A minibinder against a MobC family relaxosome protein

The starting design is a helical minibinder of 78 residues, and modelling finds no reliable way to seat it on its target, a MobC family plasmid mobilization relaxosome protein from an unclassified Symploca. The structures and effects on binding described here are a model's predictions, presumably reasonable ones, and none has been measured.

Target sequence, possibly one domain of the protein: MTRKTKRSNHIHIRLSDSEYNQIQTKAEQLGISMSEFVRRAAFRRELPQPLPQINLDAYSELGQIKLELNRMGINLNQIAKACNSSVQLGEPVVVNRGLLESNQNLISQTQQQITVLASAITNLKFEPAIVQSAASFGAIT

Starting design: NNDDDDDDIIDDILSPQQRRIMRAMGRIMKKLFGGKGTDLYKEFLEEFQEIMSDDDKDPDELFVEALEFFLRFLAKIL

Backbone model:
Amino acid sequence: MTRKTKRSNHIHIRLSDSEYNQIQTKAEQLGISMSEFVRRAAFRRELPQPLPQINLDAYSELGQIKLELNRMGINLNQIAKACNSSVQLGEPVVVNRGLLESNQNLISQTQQQITVLASAITNLKFEPAIVQSAASFGAIT
Amino acid sequence: NNDDDDDDIIDDILSPQQRRIMRAMGRIMKKLFGGKGTDLYKEFLEEFQEIMSDDDKDPDELFVEALEFFLRFLAKIL
């Protein structure tokens, strides 16, 4: 049966060879025409969320993890201070100093890795979201 | 996150700070790969659950392994 919706309008766009091949490949994988693929992409819901917005949200969550790790490091430093005070006062020490130091080093190393990942996210080129994100994360670091 | 099954296990094992970090890791993975059960998000969740199910390790070891796995997974993809 013929389609009831009439499609009497068309648009003309120029594509690089790479863009054309990508559209052709994606349409072929779905078993539809290139025109139908383009129509689906344009009207499907919204355009996919821009990569910069997704990266900005991920950057913010990495900042939250770094903040919690910083709080853990502060707690470990307070435990270390209490242990040192107990030694100076001749009181029992129940905490293994080697394990405490290993955990402090692990937290510091993990925070470094998070900073590298956050930097990778901010190096993506996009306008106002990068500026907004860098200011927010920089205040925490 | 909003699914309730794994939250009960995590709440029973981990400290409040560790739980907050684990939830943040889940939100990151969902935002980056979670158009819902994409292959990457599913793979992350499966290995994450496997790590957290190891009865031979104490909760602090499980937390460290899960965190290290998360960071390696992100570094590979980003």

Each mutant is made from the best design so far, the incumbent, and compared with it. Substitutions are always in the binder.

G34A, in the loop after the first helix, seems to leave predicted affinity intact. The added methyl group restricts a flexible backbone, but the binder finds no definite position with either residue. The starting design remains the incumbent.

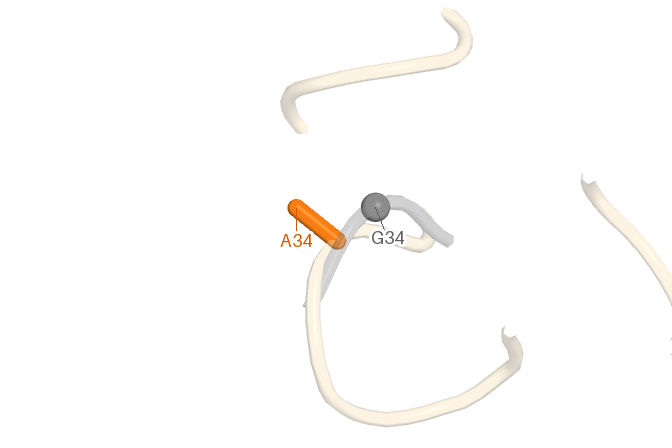
G34A, with the old binder overlaid on the new pose, has no target residue near enough to draw; close-ups show old side chains in gray, new ones in orange and target residues in blue. Here and below, any dashes link polar atoms that lie close in one sampled model; the discussion ignores those that don't recur across predictions.

The mutant combining K31L, K36Y and L78N is predicted to bind less tightly than the incumbent. It removes positive charges from the first helix and the following loop, and makes the last residue polar. Neither design docks reliably, so contacts cannot explain the loss, and the set is dropped.

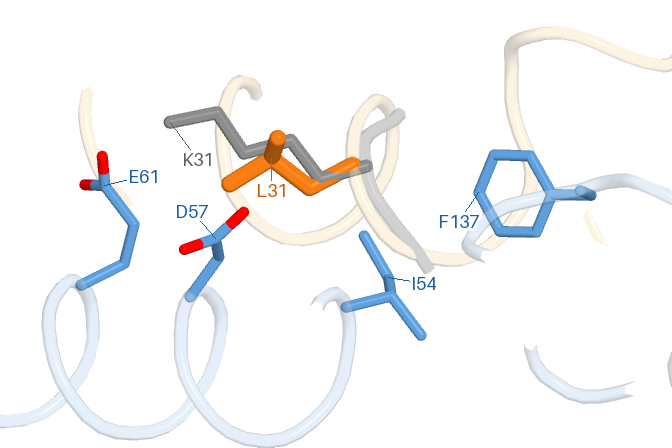
K31L beside target I54, D57, E61 and F137, with the old binder overlaid on the new pose.

The Q17Y, L32K and L71V mutant looks like a worse binder in the model. The first helix gains an aromatic ring and trades a leucine for a charge, while the third takes a shorter, branched side chain. Lost hydrophobic surface may matter, but the placement is still uncertain. None is kept.

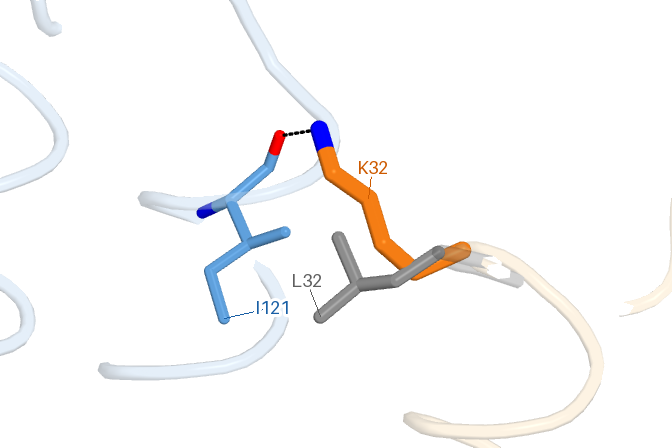
L32K near target I121, with the old binder overlaid on the new pose.

I21M leaves computed binding essentially unchanged. A flexible hydrophobic side chain replaces a branched one in the first helix without settling the binder on the target, and the isoleucine stays.

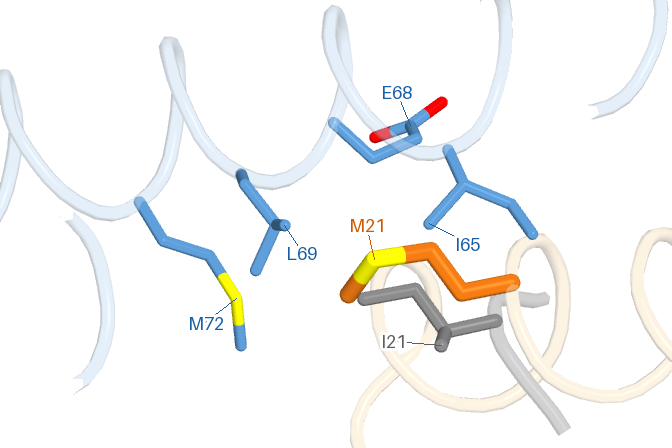
I21M among target I65, E68, L69 and M72.

F63M and L67A together seem to diminish predicted affinity. Both take hydrophobic bulk from the third helix, which could cost either the binder's own core or a potential binding face. With no trustworthy complex, the cause remains open, and both are discarded.

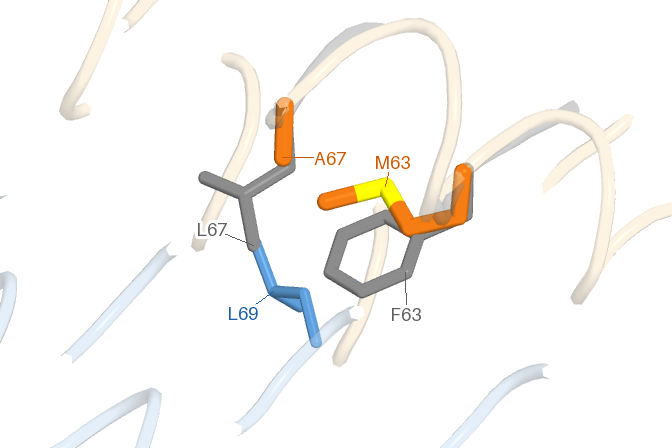
L67A and F63M near target L69, with the old binder overlaid on the new pose.

With F70Y and L78M, the complex is expected to be weaker than the incumbent's. One adds a hydroxyl to a ring in the third helix, and the other makes the terminal side chain more flexible. There are again no dependable contacts to interpret, and the starting design stands.

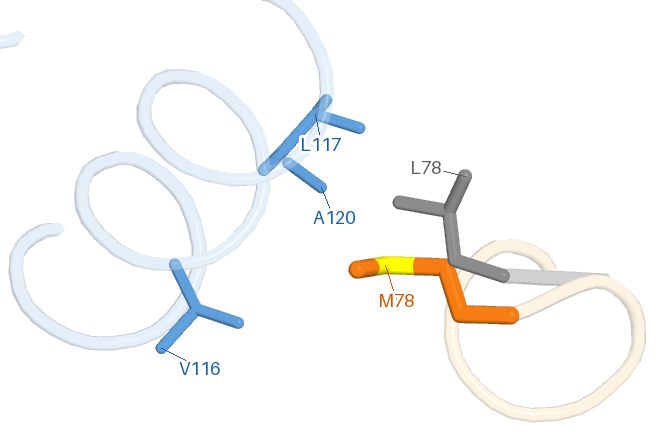
L78M beside target V116, L117 and A120, with the old binder overlaid on the new pose.

The A24R mutant looks like a better binder in the model. The design now takes a definite position, in which the new arginine on the first helix forms a salt bridge with target E61 and lies against target Q64 and I65. Arginine suits a site where an acid borders a hydrophobic residue, since its aliphatic stem can cover one while its charged tip pairs with the other. Alanine is too short for either task, which probably explains the gain. This mutant becomes the incumbent.

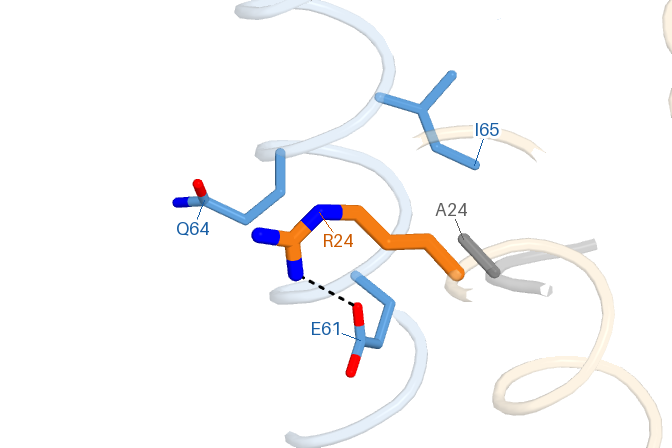
A24R with target E61, Q64 and I65.

The combination of R27W, K36F and E68M weakens predicted binding. In the incumbent, binder R27 also forms a salt bridge with target E61, binder E68 rests against target L106, and binder K36 has no lasting partner. The mutant no longer docks reliably. Losing the arginine's charge is a plausible cause, though the three changes cannot be separated, and all are set aside.

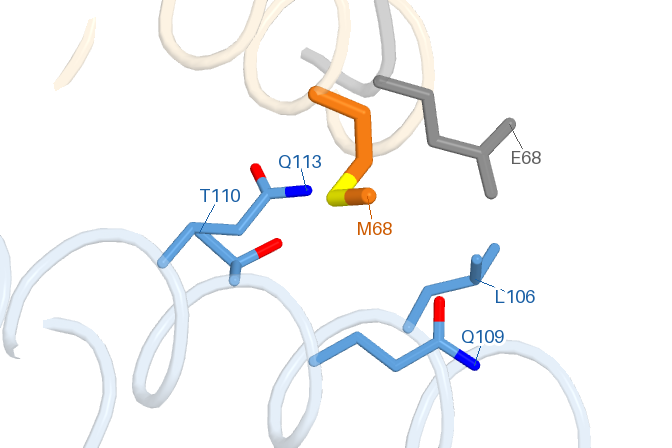
E68M near target L106, Q109, T110 and Q113.

V64F seems to enhance predicted affinity. The valine, in the third helix, reaches only target L106, whereas phenylalanine spans L106 and I107, and binder D60 gains a hydrogen bond to target N103. Binder I21, L32 and F70 lose their respective contacts with target M72, A58 and L62. The larger ring apparently covers this hydrophobic patch well enough to outweigh those losses, and it is carried forward.

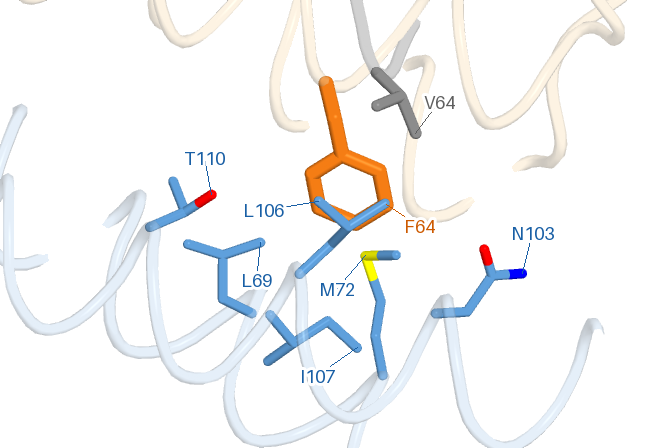
V64F among target L69, M72, N103, L106, I107 and T110.

The mutant carrying K31L and E68K is modelled as binding more tightly than the incumbent. At binder position 31, leucine gives up the lysine's salt bridge to target E61 but stays against target D57. At binder position 68, a glutamate that only grazes target Q113 becomes a lysine lying on target L106. Binder L71 also comes to rest on target T110, Q113 and L117. Closer seating of the third helix may more than repay the lost ion pair, though neither substitution can be credited alone. Both are kept, even though K31L was earlier part of a losing set.

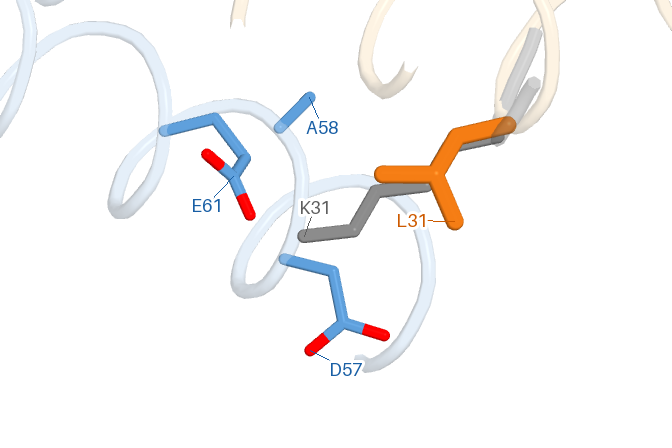
K31L beside target D57, A58 and E61, with the old binder overlaid on the new pose.

The L67R mutant looks like a far worse binder in the model. The leucine, in the third helix, sits against target L69 and T110. Arginine keeps the contact with T110 and adds a hydrogen bond to it, but loses L69, while binder K68 parts from target L106 and binder L71 from target I114. One hydrogen bond is evidently poor payment for placing a charge in a hydrophobic seam. The earlier loss with a pair containing L67A is also consistent with a need for nonpolar bulk here, and the leucine stays.

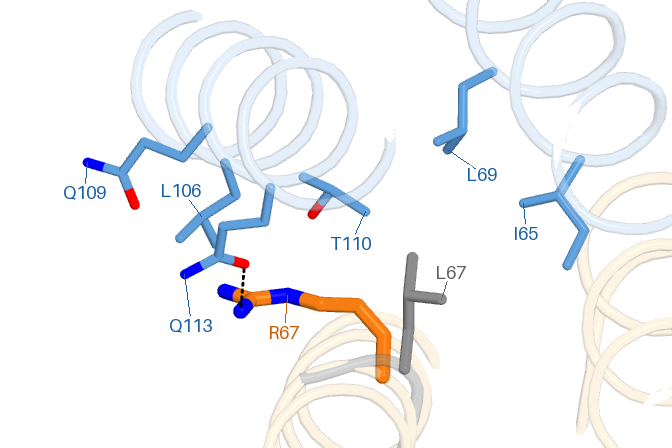
L67R among target I65, L69, L106, Q109, T110 and Q113.

K36Y and D56T together leave expected binding about where it was. Both lie in loops, and neither position holds on to the target before or after the change, so the loss of their charges presumably matters little. The incumbent is retained.

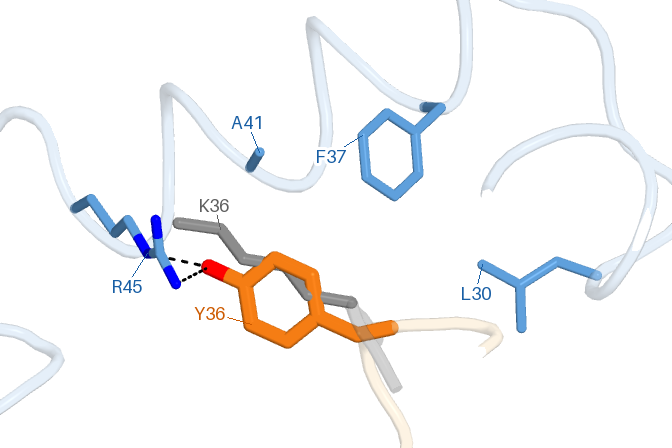
K36Y near target L30, F37, A41 and R45, with the old binder overlaid on the new pose.

G35V seems to make no real difference to predicted affinity. The loop glycine has no persistent contact, and valine merely brushes target I54. So slight a touch at the rim probably buries too little surface to count, and it is not adopted.

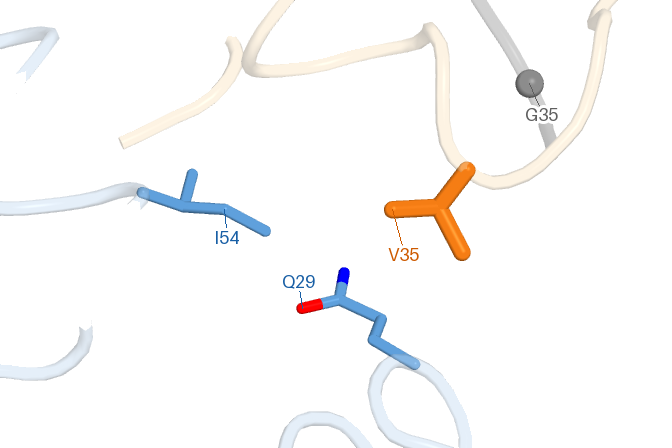
G35V near target Q29 and I54.

With K36Y, I77L and L78N, the modelled complex is less tight than the incumbent's. Binder positions 36 and 77 stay clear of the target in both designs. The terminal leucine rests on target I121, while the asparagine only skims target L117, A120 and L124. A polar amide is a poor partner for that nonpolar surface and may account for the loss in this pose, though it is not tested alone. The set is dropped.

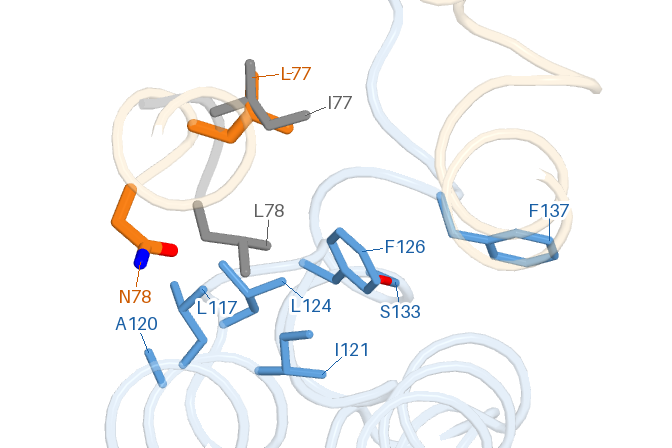
L78N and I77L near target L117, A120, I121 and L124.

The F33A, A75K and L78N mutant looks like a better binder in the model. The binder shifts on the target. Its residue 33 makes no steady contact in either form, so any effect there is probably indirect. At position 75, an alanine that scarcely reaches target L117 becomes a lysine lying along target Q113. Residue 78 again loses target I121, this time lightly touching target Q113, V116 and L117.

In the shifted pose, binder I28 gains target I65, binder L31 gains target A58, and binder F64 gains target M72. The hydrogen bond from binder D60 to target N103 disappears, as do the contacts of binder F63 with target L69 and binder L67 with target T110. The improvement may come from this overall reseating. Since L78N also appears in two losing mutants, asparagine cannot be called favorable in itself. All three substitutions are carried forward.

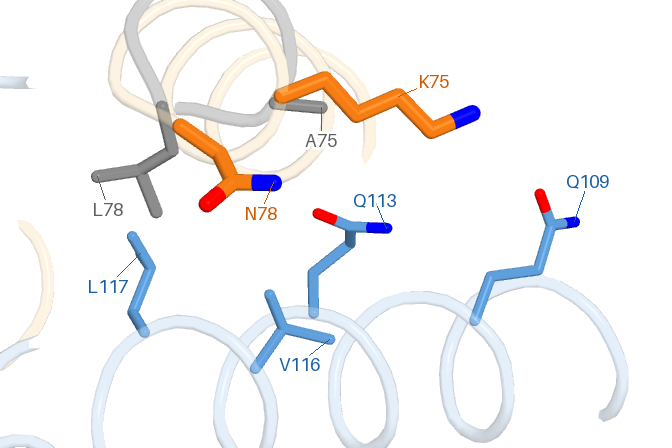
L78N and A75K beside target Q109, Q113, V116 and L117, with the old binder overlaid on the new pose.

R27T, K68P and L74R together greatly weaken predicted binding. Threonine still touches target E61 but cannot form the arginine's salt bridge. Proline still meets target L106, but it lacks a backbone hydrogen-bond donor and is likely to distort the third helix. Residue 74 moves from target Q113 to target L117, bringing a charge to a hydrophobic side chain. The pose shifts, and although binder M25 gains target I65, binder I21 loses it and binder L67 loses target L69 and L106. Any of the three could contribute, and none is kept.

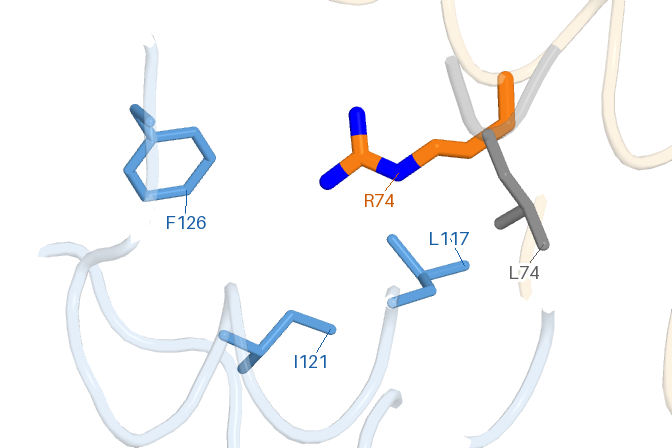
L74R near target L117, I121 and F126, with the old binder overlaid on the new pose.

F44K seems to leave predicted affinity much the same. This position in the second helix has no steady contact with the target as either residue. A hydrogen bond from binder Q17 to the backbone of target E68 is lost at no evident cost, and the incumbent stands.

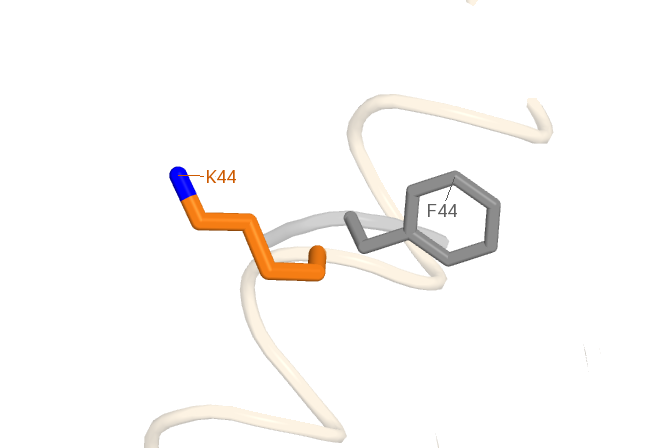
F44K, with no target residue near enough to draw.

The best design carries A24R, K31L, F33A, V64F, E68K, A75K and L78N. It is predicted to bind far better than the starting design, and its interface is modelled with confidence.

Final design: NNDDDDDDIIDDILSPQQRRIMRRMGRIMKLLAGGKGTDLYKEFLEEFQEIMSDDDKDPDELFFEALKFFLRFLKKIN

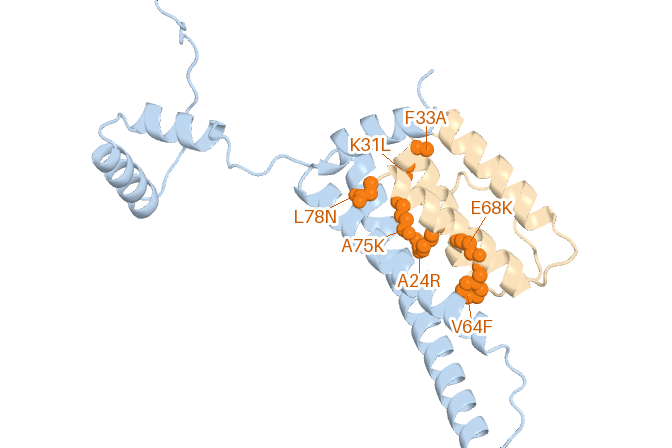
The final complex, with the target in pale blue, the binder in pale orange and side chains that differ from the start as orange spheres.

The predictions favor a binder that lays its first and third helices on the target's helical surface, with a hydrophobic center and basic residues beside the target's acids. On the first helix, arginines at 24 and 27 pair with target E61, and R20 pairs with target E68. Of these, the arginine at 24 has the direct support of a single substitution. Binder I21, I28, L31 and L32 supply aliphatic side chains along the target stretch from I54 to L69.

On the third helix, the model favors a large aromatic at 64, covering target M72, N103, L106 and I107, and a leucine at 67 against target L69 and L106. Binder F63, F70, L71, L74 and I77 extend this nonpolar face from target I65 and M72 to Q113 and L117. Lysines at 68 and 75 fit against target L106 and Q113, though each arrived with other changes.

The clearest thing to avoid is a charge such as arginine at 67. On weaker evidence from combined substitutions, the predictions also disfavor removing the arginine at 27, putting proline in the third helix or placing a charge at 74. The changes tried at loop positions 34 to 36 and 56, and at 44 in the second helix, offer no predicted gain.